The target was a YbaB/EbfC family nucleoid-associated protein from Glycomyces.

Target sequence: MSEDSAEEMRGKAKAIERIAVELRAEAISEGGAVRVVAGAADSIWELDLRLNAFELSGVELGELIVETIKDANRKAGAEMAEQAGQIMGREISPESFDGTPERIEREEEQR

Starting nanobody, numbered sequentially along the chain: QVQLVESGGGLVQAGDSLRLSCAASGRTLFIYSSGWFRQALGKEREFVAVINFSSGSTYYTDSVKGRFTISRDNAKNTVYLQMNSLKPEDTAVYYCARSLFNISGPLLEEELFFYWGQGTQVTVSS

The two are predicted to dock like this:
């Protein structure tokens, strides 16, 4: 692999990692009762419950929250796949970003 | 950047076992999978195994199924390749690699792997 190819791959990796840090995806349950904003790596940034959420039983509301979180995670994966595909110049499936990745942060913390 | 270091290679006899390790250091936020490739003298580098970190799913090239097992230790940022029932045709330089994507299927393209180690030699004598 040439030095130019290696540099190009590093640039692609950096671009994809930047998207993963910045990406946010929103899901809203049917009826609007639950709103979740998710990011990459199973992060949850916002969970909003509207007044009509309290018309549900505790069990129903809990199930709706879990479903809405899953929907937000799926959207985040799909958006990652679309943008990564643009960077790679090929189709990248949403499953490429399912779940929680491994992080390597041993040498320093940044803000 | 991420640095990958393979270890555990060596000279063994047919039927023996070896365990390769791939330790990762440096900095990156999003690694979804790790794989092993190998290159025999005079041949192109070929896929051996991959593990997806979130699902735990693994895939292997046909010639190593049932003999090789890929695994990881989350606490140590290390991925292993357990190689059992080794054959002379397993002789190669083994490279570990890491991807920012979950990888589905055993027909893997090297262009999907962004970080590579320097390789460790495995030699299996008859």
């Amino acid at each position: 692999m040439s030095e130019d190819s290696a540099e190009e791959m590093r640039g692609k990796a950096k671009a994809i990692e930047r998207i993963a840090v910045e990406l946010r995806a929103e899901a809203i349950s049917e009826g609007g009762a639950v709103r979740v904003v998710a990011g990459a790596a199973d992060s949850i940034w916002e969970l909003d419950l509207r007044l009509n959420a309290f018309e549900l039983s505790g069990v129903e509301l809990g199930e709706l929250i879990v479903e809405t979180i899953k929907d937000a995670n799926r959207k985040a994966g799909a958006e990652m796949a679309e943008q990564a595909g643009q960077i790679m110049g090929r189709e990248i499936s949403p499953e490429s970003f399912d779940g929680t990745p491994e992080r390597i942060e041993r040498e320093e913390e940044q803000r | 950047q991420v640095q990958l270091v393979e270890s555990g290679g060596g000279l063994v006899q047919a039927g023996d076992s070896l365990r390769l390790s791939c330790a990762a250091s440096g900095r990156t936020l999003f690694i979804y999978s790790s794989g092993w490739f190998r290159q025999a003298l005079g041949k192109e580098r070929e896929f051996v195994a991959v593990i997806n970190f979130s699902s735990g799913s693994t895939y292997y090239t046909d010639s190593v199924k049932g003999r090789f097992t890929i695994s990881r230790d989350n606490a140590k940022n290390t991925v292993y390749l357990q190689m059992n029932s080794l054959k002379p045709e397993d002789t190669a330089v083994y490279y570990c690699a890491r991807s920012l994507f979950n990888i589905s299927g055993p027909l893997l393209e090297e262009e999907l792997f962004f970080y590579w180690g320097q390789g460790t030699q495995v030699t299996v004598s008859s």

Nothing here was measured: all structures and outcomes are computed predictions.

## Mutant 1: F53A

F53A, in the binder's CDR2, raised predicted affinity. The phenylalanine had rested against target E102, whereas alanine hardly reached it. A bulky nonpolar ring may have been a poor neighbor for that carboxylate, so giving up the contact could have been useful. This mutant became the baseline.

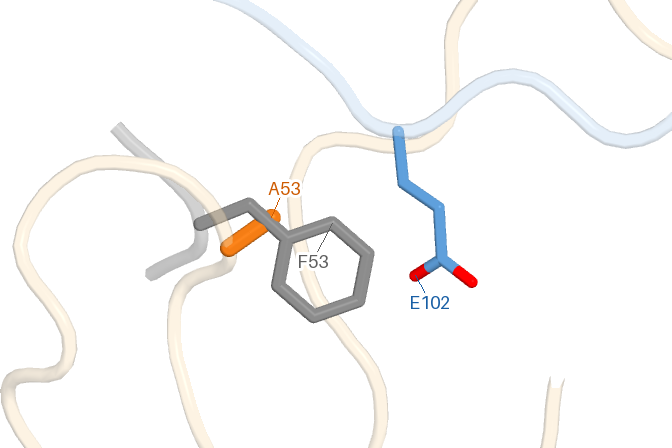
F53A beside target E102, with the old side chain in gray, the new one in orange and the target in blue. In every panel, a dashed line is a polar contact in that particular model; only those that persist from model to model count as bonds in the text.

## Mutant 2: L29S, Y32K, A53L, E111D

Combining L29S and Y32K in CDR1, A53L in CDR2 and E111D in CDR3 gave a large predicted loss. Binder Y32 had hydrogen-bonded to the backbone of target F97 and lain against F97 and P101; lysine only brushed that region. S29 and L53 found no stable partners, while D111 preserved the salt bridge to target R90. The pose shifted, and binder T28 lost its hold on target E17 and I104. Removing the tyrosine was a plausible cause, though this combination could not establish it.

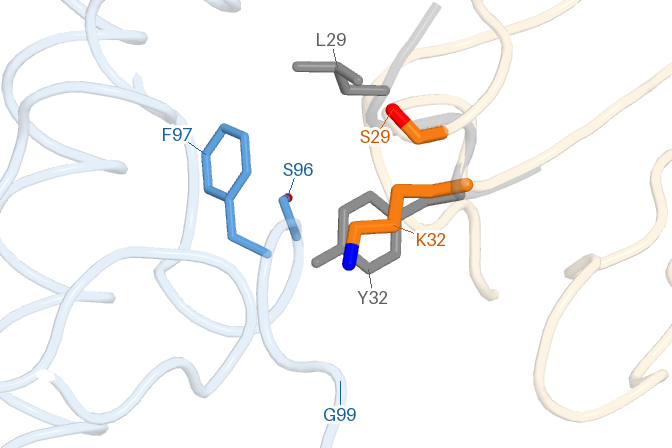
Y32K and L29S with target S96, F97 and G99, the old binder superimposed on the new pose.

## Mutant 3: R27Y, L112K

With R27Y in CDR1 and L112K in CDR3, predicted affinity fell sharply. Binder R27 had formed a salt bridge with target E109, and L112 had leaned on target R90. The mutant could not be placed reliably, so its contacts were unknown. Removing a charge pair or putting lysine beside arginine could each have hurt.

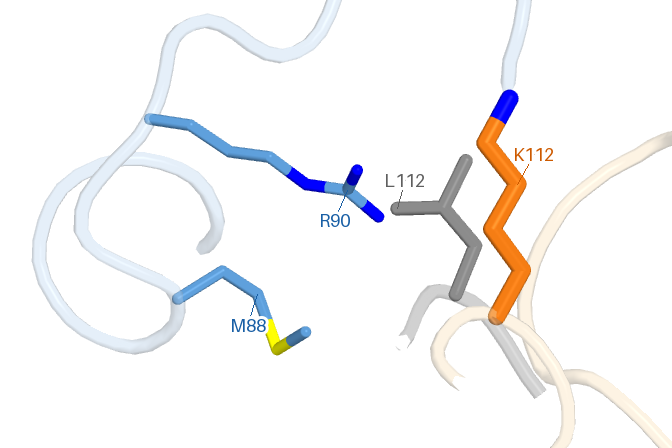
L112K near target M88 and R90.

## Mutant 4: R27K, F114R

The mutant carrying R27K and the CDR3 substitution F114R was predicted to bind much more weakly, and no dependable binding arrangement emerged. Binder F114 had covered a helical patch of target M9, K12, A13, I16 and M88. Since R27K conserved the charge, the likelier problem was arginine on a mostly nonpolar surface bordered by a lysine.

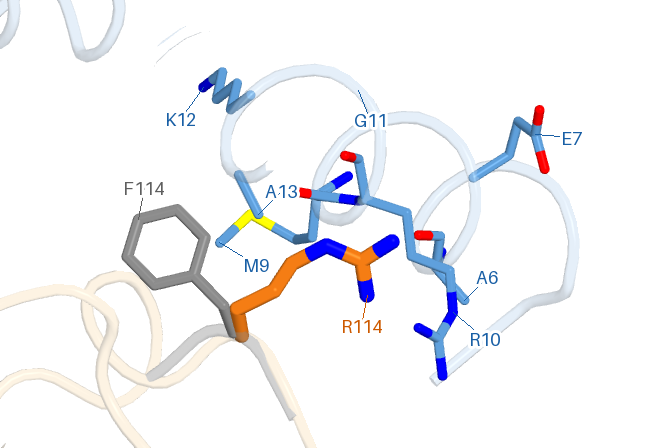
F114R superimposed on the earlier pose, with target residues including M9, K12 and A13.

## Mutant 5: G26I, R27Y, F114M, Y115E

Predicted affinity was far lower after G26I and R27Y in CDR1 together with F114M and Y115E in CDR3. In the baseline, binder G26 shared a backbone hydrogen bond with target R106, and Y115 touched target A13 and hydrogen-bonded to E17. A glutamate there might have repelled E17, but the R27 salt bridge and F114 ring were also removed, and the modelled complex was too uncertain to interpret.

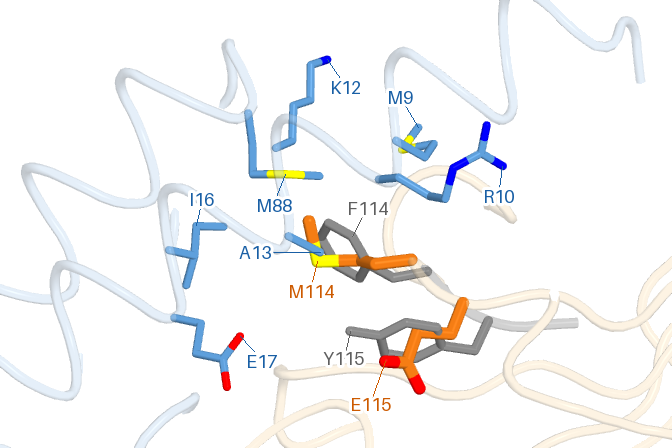
F114M and Y115E with target residues including M9, A13, E17 and M88.

## Mutant 6: L29R, F114H

L29R in CDR1 and F114H in CDR3 produced a predicted gain. Binder L29 had only skimmed the target, whereas arginine lay against target R103, despite their like charges. H114 kept target M9 and A13 from the phenylalanine's wider footprint. Elsewhere, binder F101 gained target A84 and binder F30 lost target P101. These mixed changes did not readily explain the gain. Both substitutions entered the baseline.

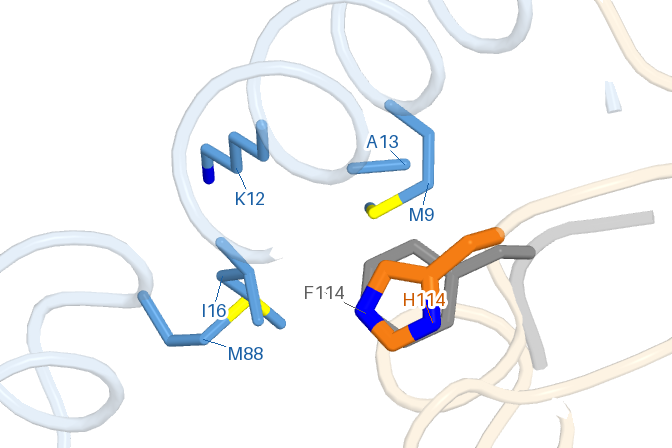
F114H among target M9, K12, A13, I16 and M88.

## Mutant 7: E111D

On its own, E111D in CDR3 left predicted affinity essentially unchanged. In this baseline the glutamate only grazed target M9 and M88, while the shorter aspartate formed a salt bridge with target R90. An added charge pair need not help, perhaps because both partners must give up favorable interactions with water. The baseline kept E111.

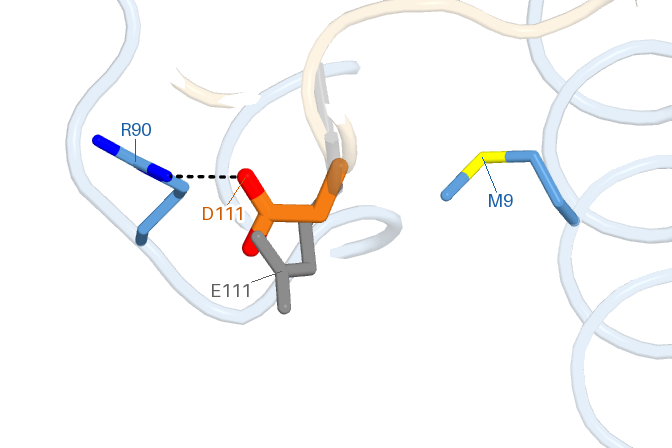
E111D with target M9 and R90.

## Mutant 8: F101I, H114I

A large predicted loss followed F101I and H114I, both in CDR3. Binder F101 had spanned target I16, A84, M88, I92, S96 and F97. Isoleucine retained the loop residues I92, S96 and F97 but lost the helical ones, suggesting that the ring's reach mattered. The effect was not isolated: I114 also exchanged target M9 for M88, and binder S54 and L100 lost contacts with target T100 and E17, respectively.

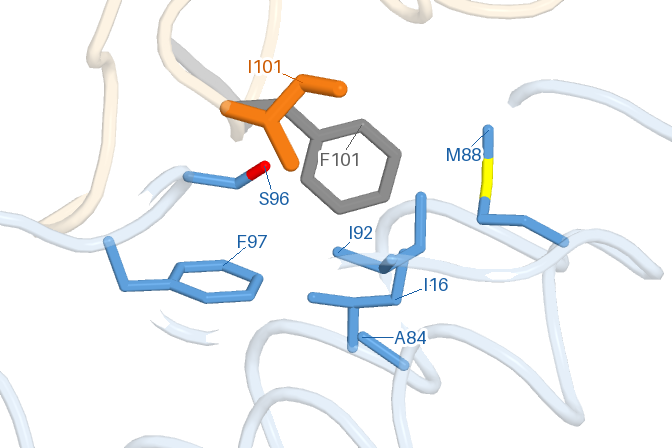
F101I among target I16, A84, M88, I92, S96 and F97.

## Mutant 9: R27I

R27I in CDR1 lowered predicted affinity. In this baseline the arginine lay along target E105, whereas isoleucine made only glancing contact with target I104. A long, positive side chain probably suited this acidic stretch better than a short, branched hydrocarbon.

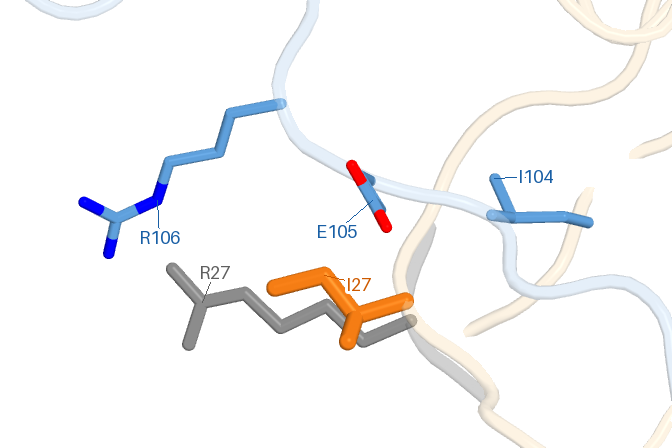
R27I near target I104, E105 and R106.

## Mutant 10: L100F

Predicted affinity fell steeply with L100F in CDR3. Leucine had fitted against A13, I16 and E17 on a target helix, and the mutant had no trustworthy pose. As both side chains are hydrophobic, shape was the likely issue: the rigid ring may have needed more room than the helix allowed.

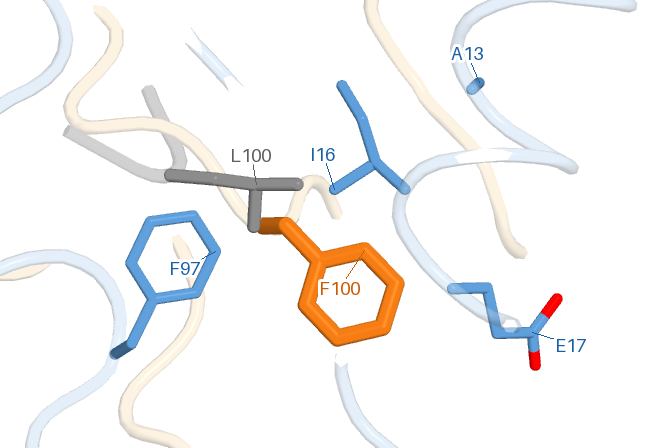
L100F with target A13, I16, E17 and F97.

## Mutant 11: Y32R, L100V, F101Y, L107I

Y32R in CDR1, joined by L100V, F101Y and L107I in CDR3, gave much lower predicted affinity. Binder L107 had scarcely met target R90, but Y32, L100 and F101 had supplied extensive packing around target I16, F97 and P101. Adding charge, shortening a side chain or burying a hydroxyl could each have disturbed it. Without a reliable structure, these remained guesses.

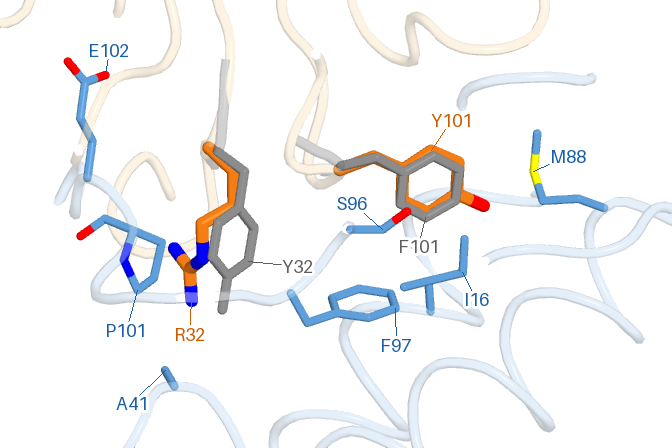
Y32R and F101Y superimposed on the earlier pose, with target residues including I16, M88, F97 and P101.

## Mutant 12: R29N, Y32D

The CDR1 pair R29N and Y32D was predicted to weaken binding greatly. It removed both the arginine next to target R103 and the tyrosine against target F97 and P101. The binder's placement became uncertain, and either substitution might have contributed.

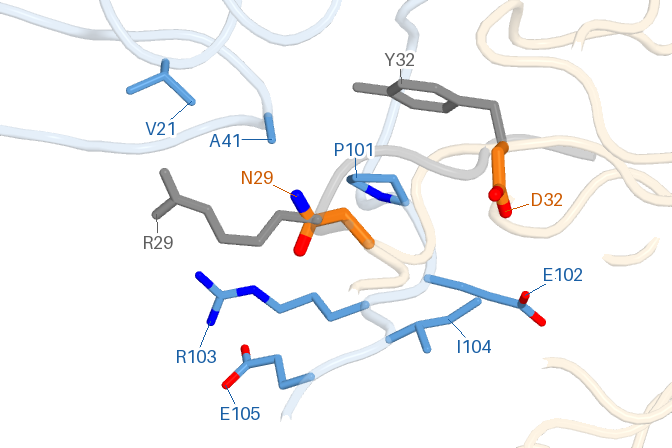
Y32D and R29N superimposed on the earlier pose, with target residues including P101, E102 and R103.

## Mutant 13: Y32D

Y32D alone also brought a large predicted loss and no convincing pose, so R29N was not needed for such a result. Aspartate lacks both the ring that covered target F97 and P101 and the hydroxyl that can donate a hydrogen bond. Its charge may also have been unwelcome near target D98 and E102.

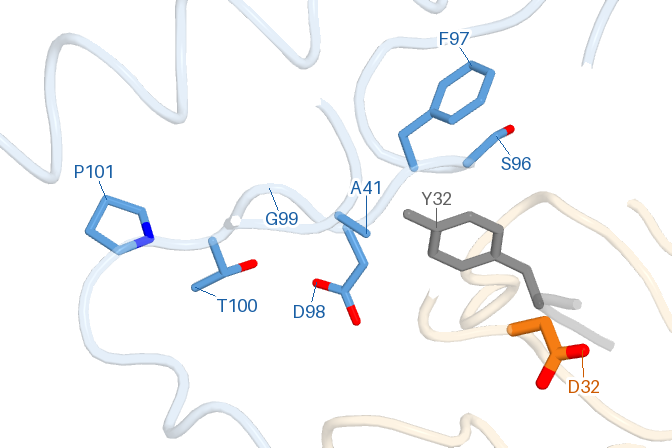
Y32D with target A41 and S96 through P101.

## Mutant 14: R29F, Y32F, S54D, E109L

With R29F and Y32F in CDR1, S54D in CDR2 and E109L in CDR3, the nanobody was predicted to bind far more weakly. F29 contacted target R103 and E105, and F32 stayed against F97 and P101, but polar interactions disappeared. Binder positions 32 and 54 lost their hydrogen bonds to the backbones of target F97 and T100, respectively, and position 109 lost its salt bridge to target R90. Aromatic packing apparently could not offset the combined losses.

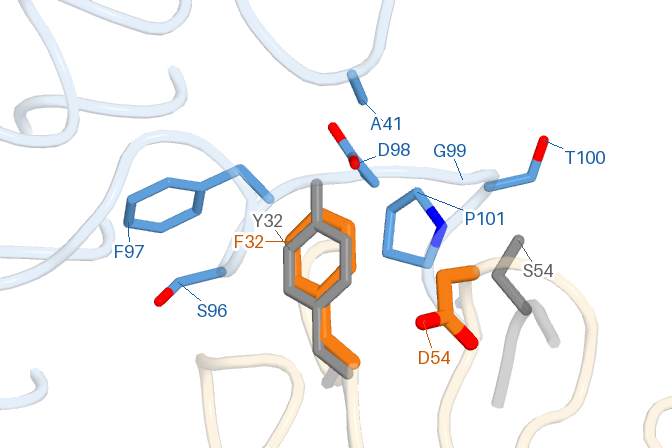
Y32F and S54D with target residues including F97, G99, T100 and P101.

## Mutant 15: R29V, E111W, L112W, F113W

R29V in CDR1 plus E111W, L112W and F113W in CDR3 sharply reduced predicted affinity. Yet V29 touched target E17 and made a backbone hydrogen bond with I104, W111 met target M88 and R90, and W112 moved from target R90 to I92. Position 113 remained peripheral. Binder F30 traded target E17 and V21 for P101. With so much new packing, the contacts offered no clear explanation.

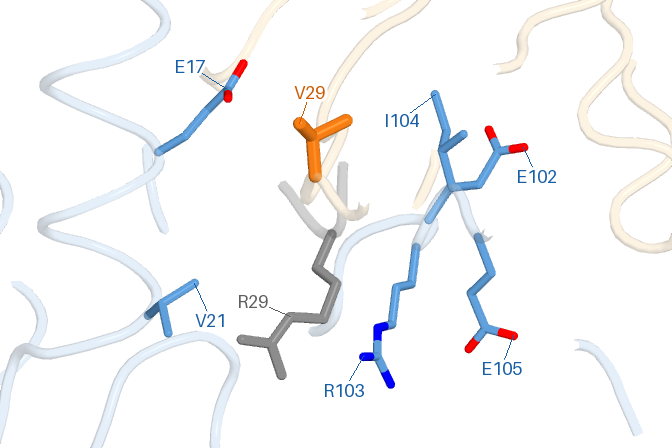
R29V with target E17, V21 and E102 through E105.

## Mutant 16: T28I, F113P

T28I in CDR1 and F113P in CDR3 led to a large predicted loss. I28 kept the backbone hydrogen bond and packing with target I104 but, lacking a hydroxyl, lost the bond to target E17. Binder Y115 lost its bond to E17 too, although the backbone of binder R29 gained one. Position 113 still hardly reached target M9, but proline may have distorted CDR3.

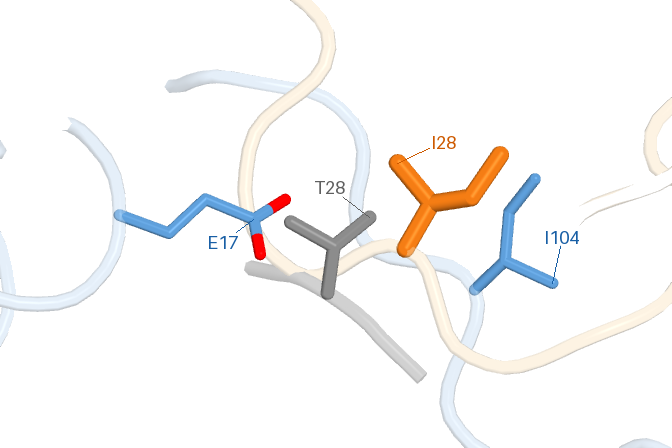
T28I with target E17 and I104.

## Mutant 17: T28Y, I31K

Predicted affinity was much lower for T28Y with I31K, both in CDR1. Binder T28 and I31 had paired backbone to backbone with target I104 and E102, respectively. Added bulk or charge may have upset that alignment, though the mutant's pose was too doubtful to tell.

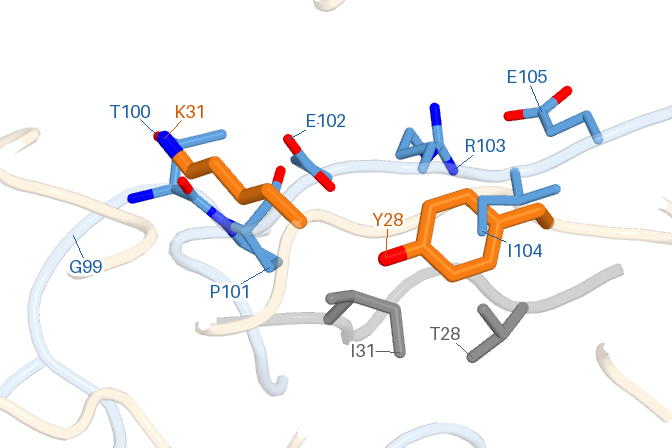
T28Y and I31K superimposed on the earlier pose, with target G99 through E105.

## Mutant 18: G26E, G105P, E111D, L112M

The combination of G26E in CDR1 with G105P, E111D and L112M in CDR3 was predicted to bind more tightly. M112 kept leucine's contact with target R90 and extended to I92, while D111 formed a salt bridge with R90. E26 and P105 had no lasting target contacts, though replacing glycines may have restrained their loops. Binder T28 released target E17 and I104, as binder R29 picked up I104 and Y32 added a hydrogen bond to the backbone of target G99. E111D had been neutral alone, and no single substitution could be credited. All four joined the baseline.

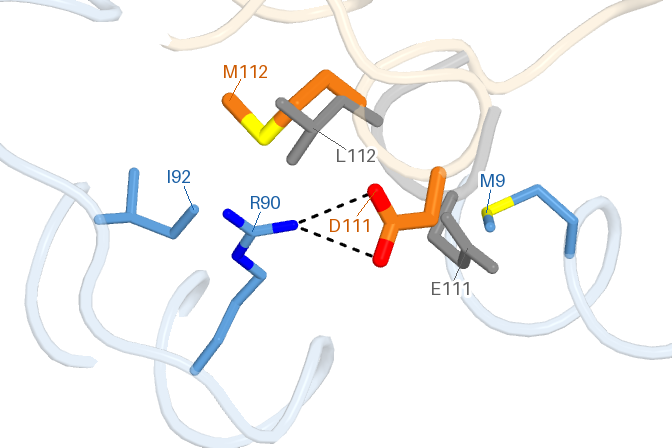
L112M and E111D with target M9, R90 and I92.

## Mutant 19: Y32K

Y32K in CDR1 caused predicted affinity to fall steeply. Lysine preserved the hydrogen bond and packing with target F97 but lost the bond to G99 and the contacts with T100 and P101. Binder S54 also lost its hydrogen bond to target T100. A flexible chain apparently could not support this loop as the broad tyrosine ring had, and the baseline kept Y32.

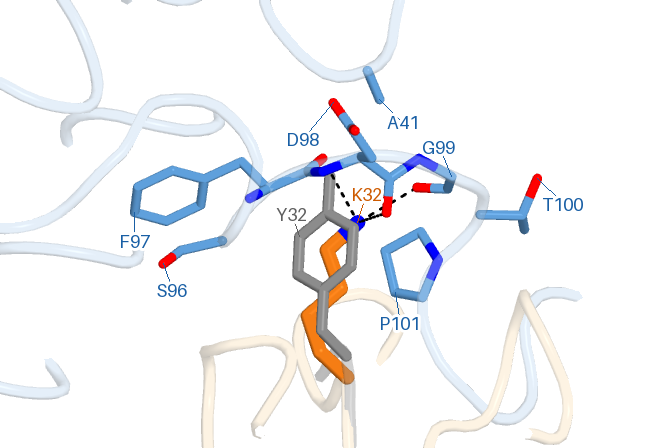
Y32K with target A41 and S96 through P101.

## What the predictions favored

The best design was mutant 18, carrying G26E, L29R, F53A, G105P, E111D, L112M and F114H. Its predicted affinity was far higher than that of the starting nanobody, and its interface was modelled with confidence.

Final sequence: QVQLVESGGGLVQAGDSLRLSCAASERTRFIYSSGWFRQALGKEREFVAVINASSGSTYYTDSVKGRFTISRDNAKNTVYLQMNSLKPEDTAVYYCARSLFNISPPLLEEDMFHYWGQGTQVTVSS

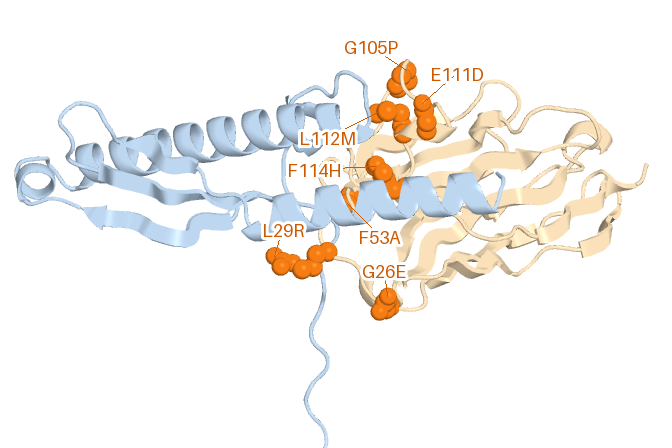
The final complex, with the target in pale blue, the binder in pale orange and the side chains that differ from the start as orange spheres.

The predictions favored a well-fitted hydrophobic center in CDR3: leucine at binder position 100 against target A13 and I16, and phenylalanine at 101 reaching between the target's helices and its loop around F97. In CDR1 they favored tyrosine at 32, offering both a ring and hydrogen bonding to that loop, with F30 against target A20, V21 and A41.

Around this center, the preferred design complemented the target's polar groups. Binder R72 and R98 paired with target E102, binder E109 and D111 with target R90, and binder Y115 with target E17, while binder I31, S54 and N102 bonded to the target backbone. Alanine was preferred to phenylalanine at 53, and arginine to isoleucine at 27. Binder R29, M112 and H114 had support only in combinations.

The clearest things to avoid were aspartate or lysine at 32 and phenylalanine at 100. Combined substitutions also cautioned against shortening F101, placing lysine at 112 or arginine at 114, and loading CDR3 with tryptophans simply to add contact.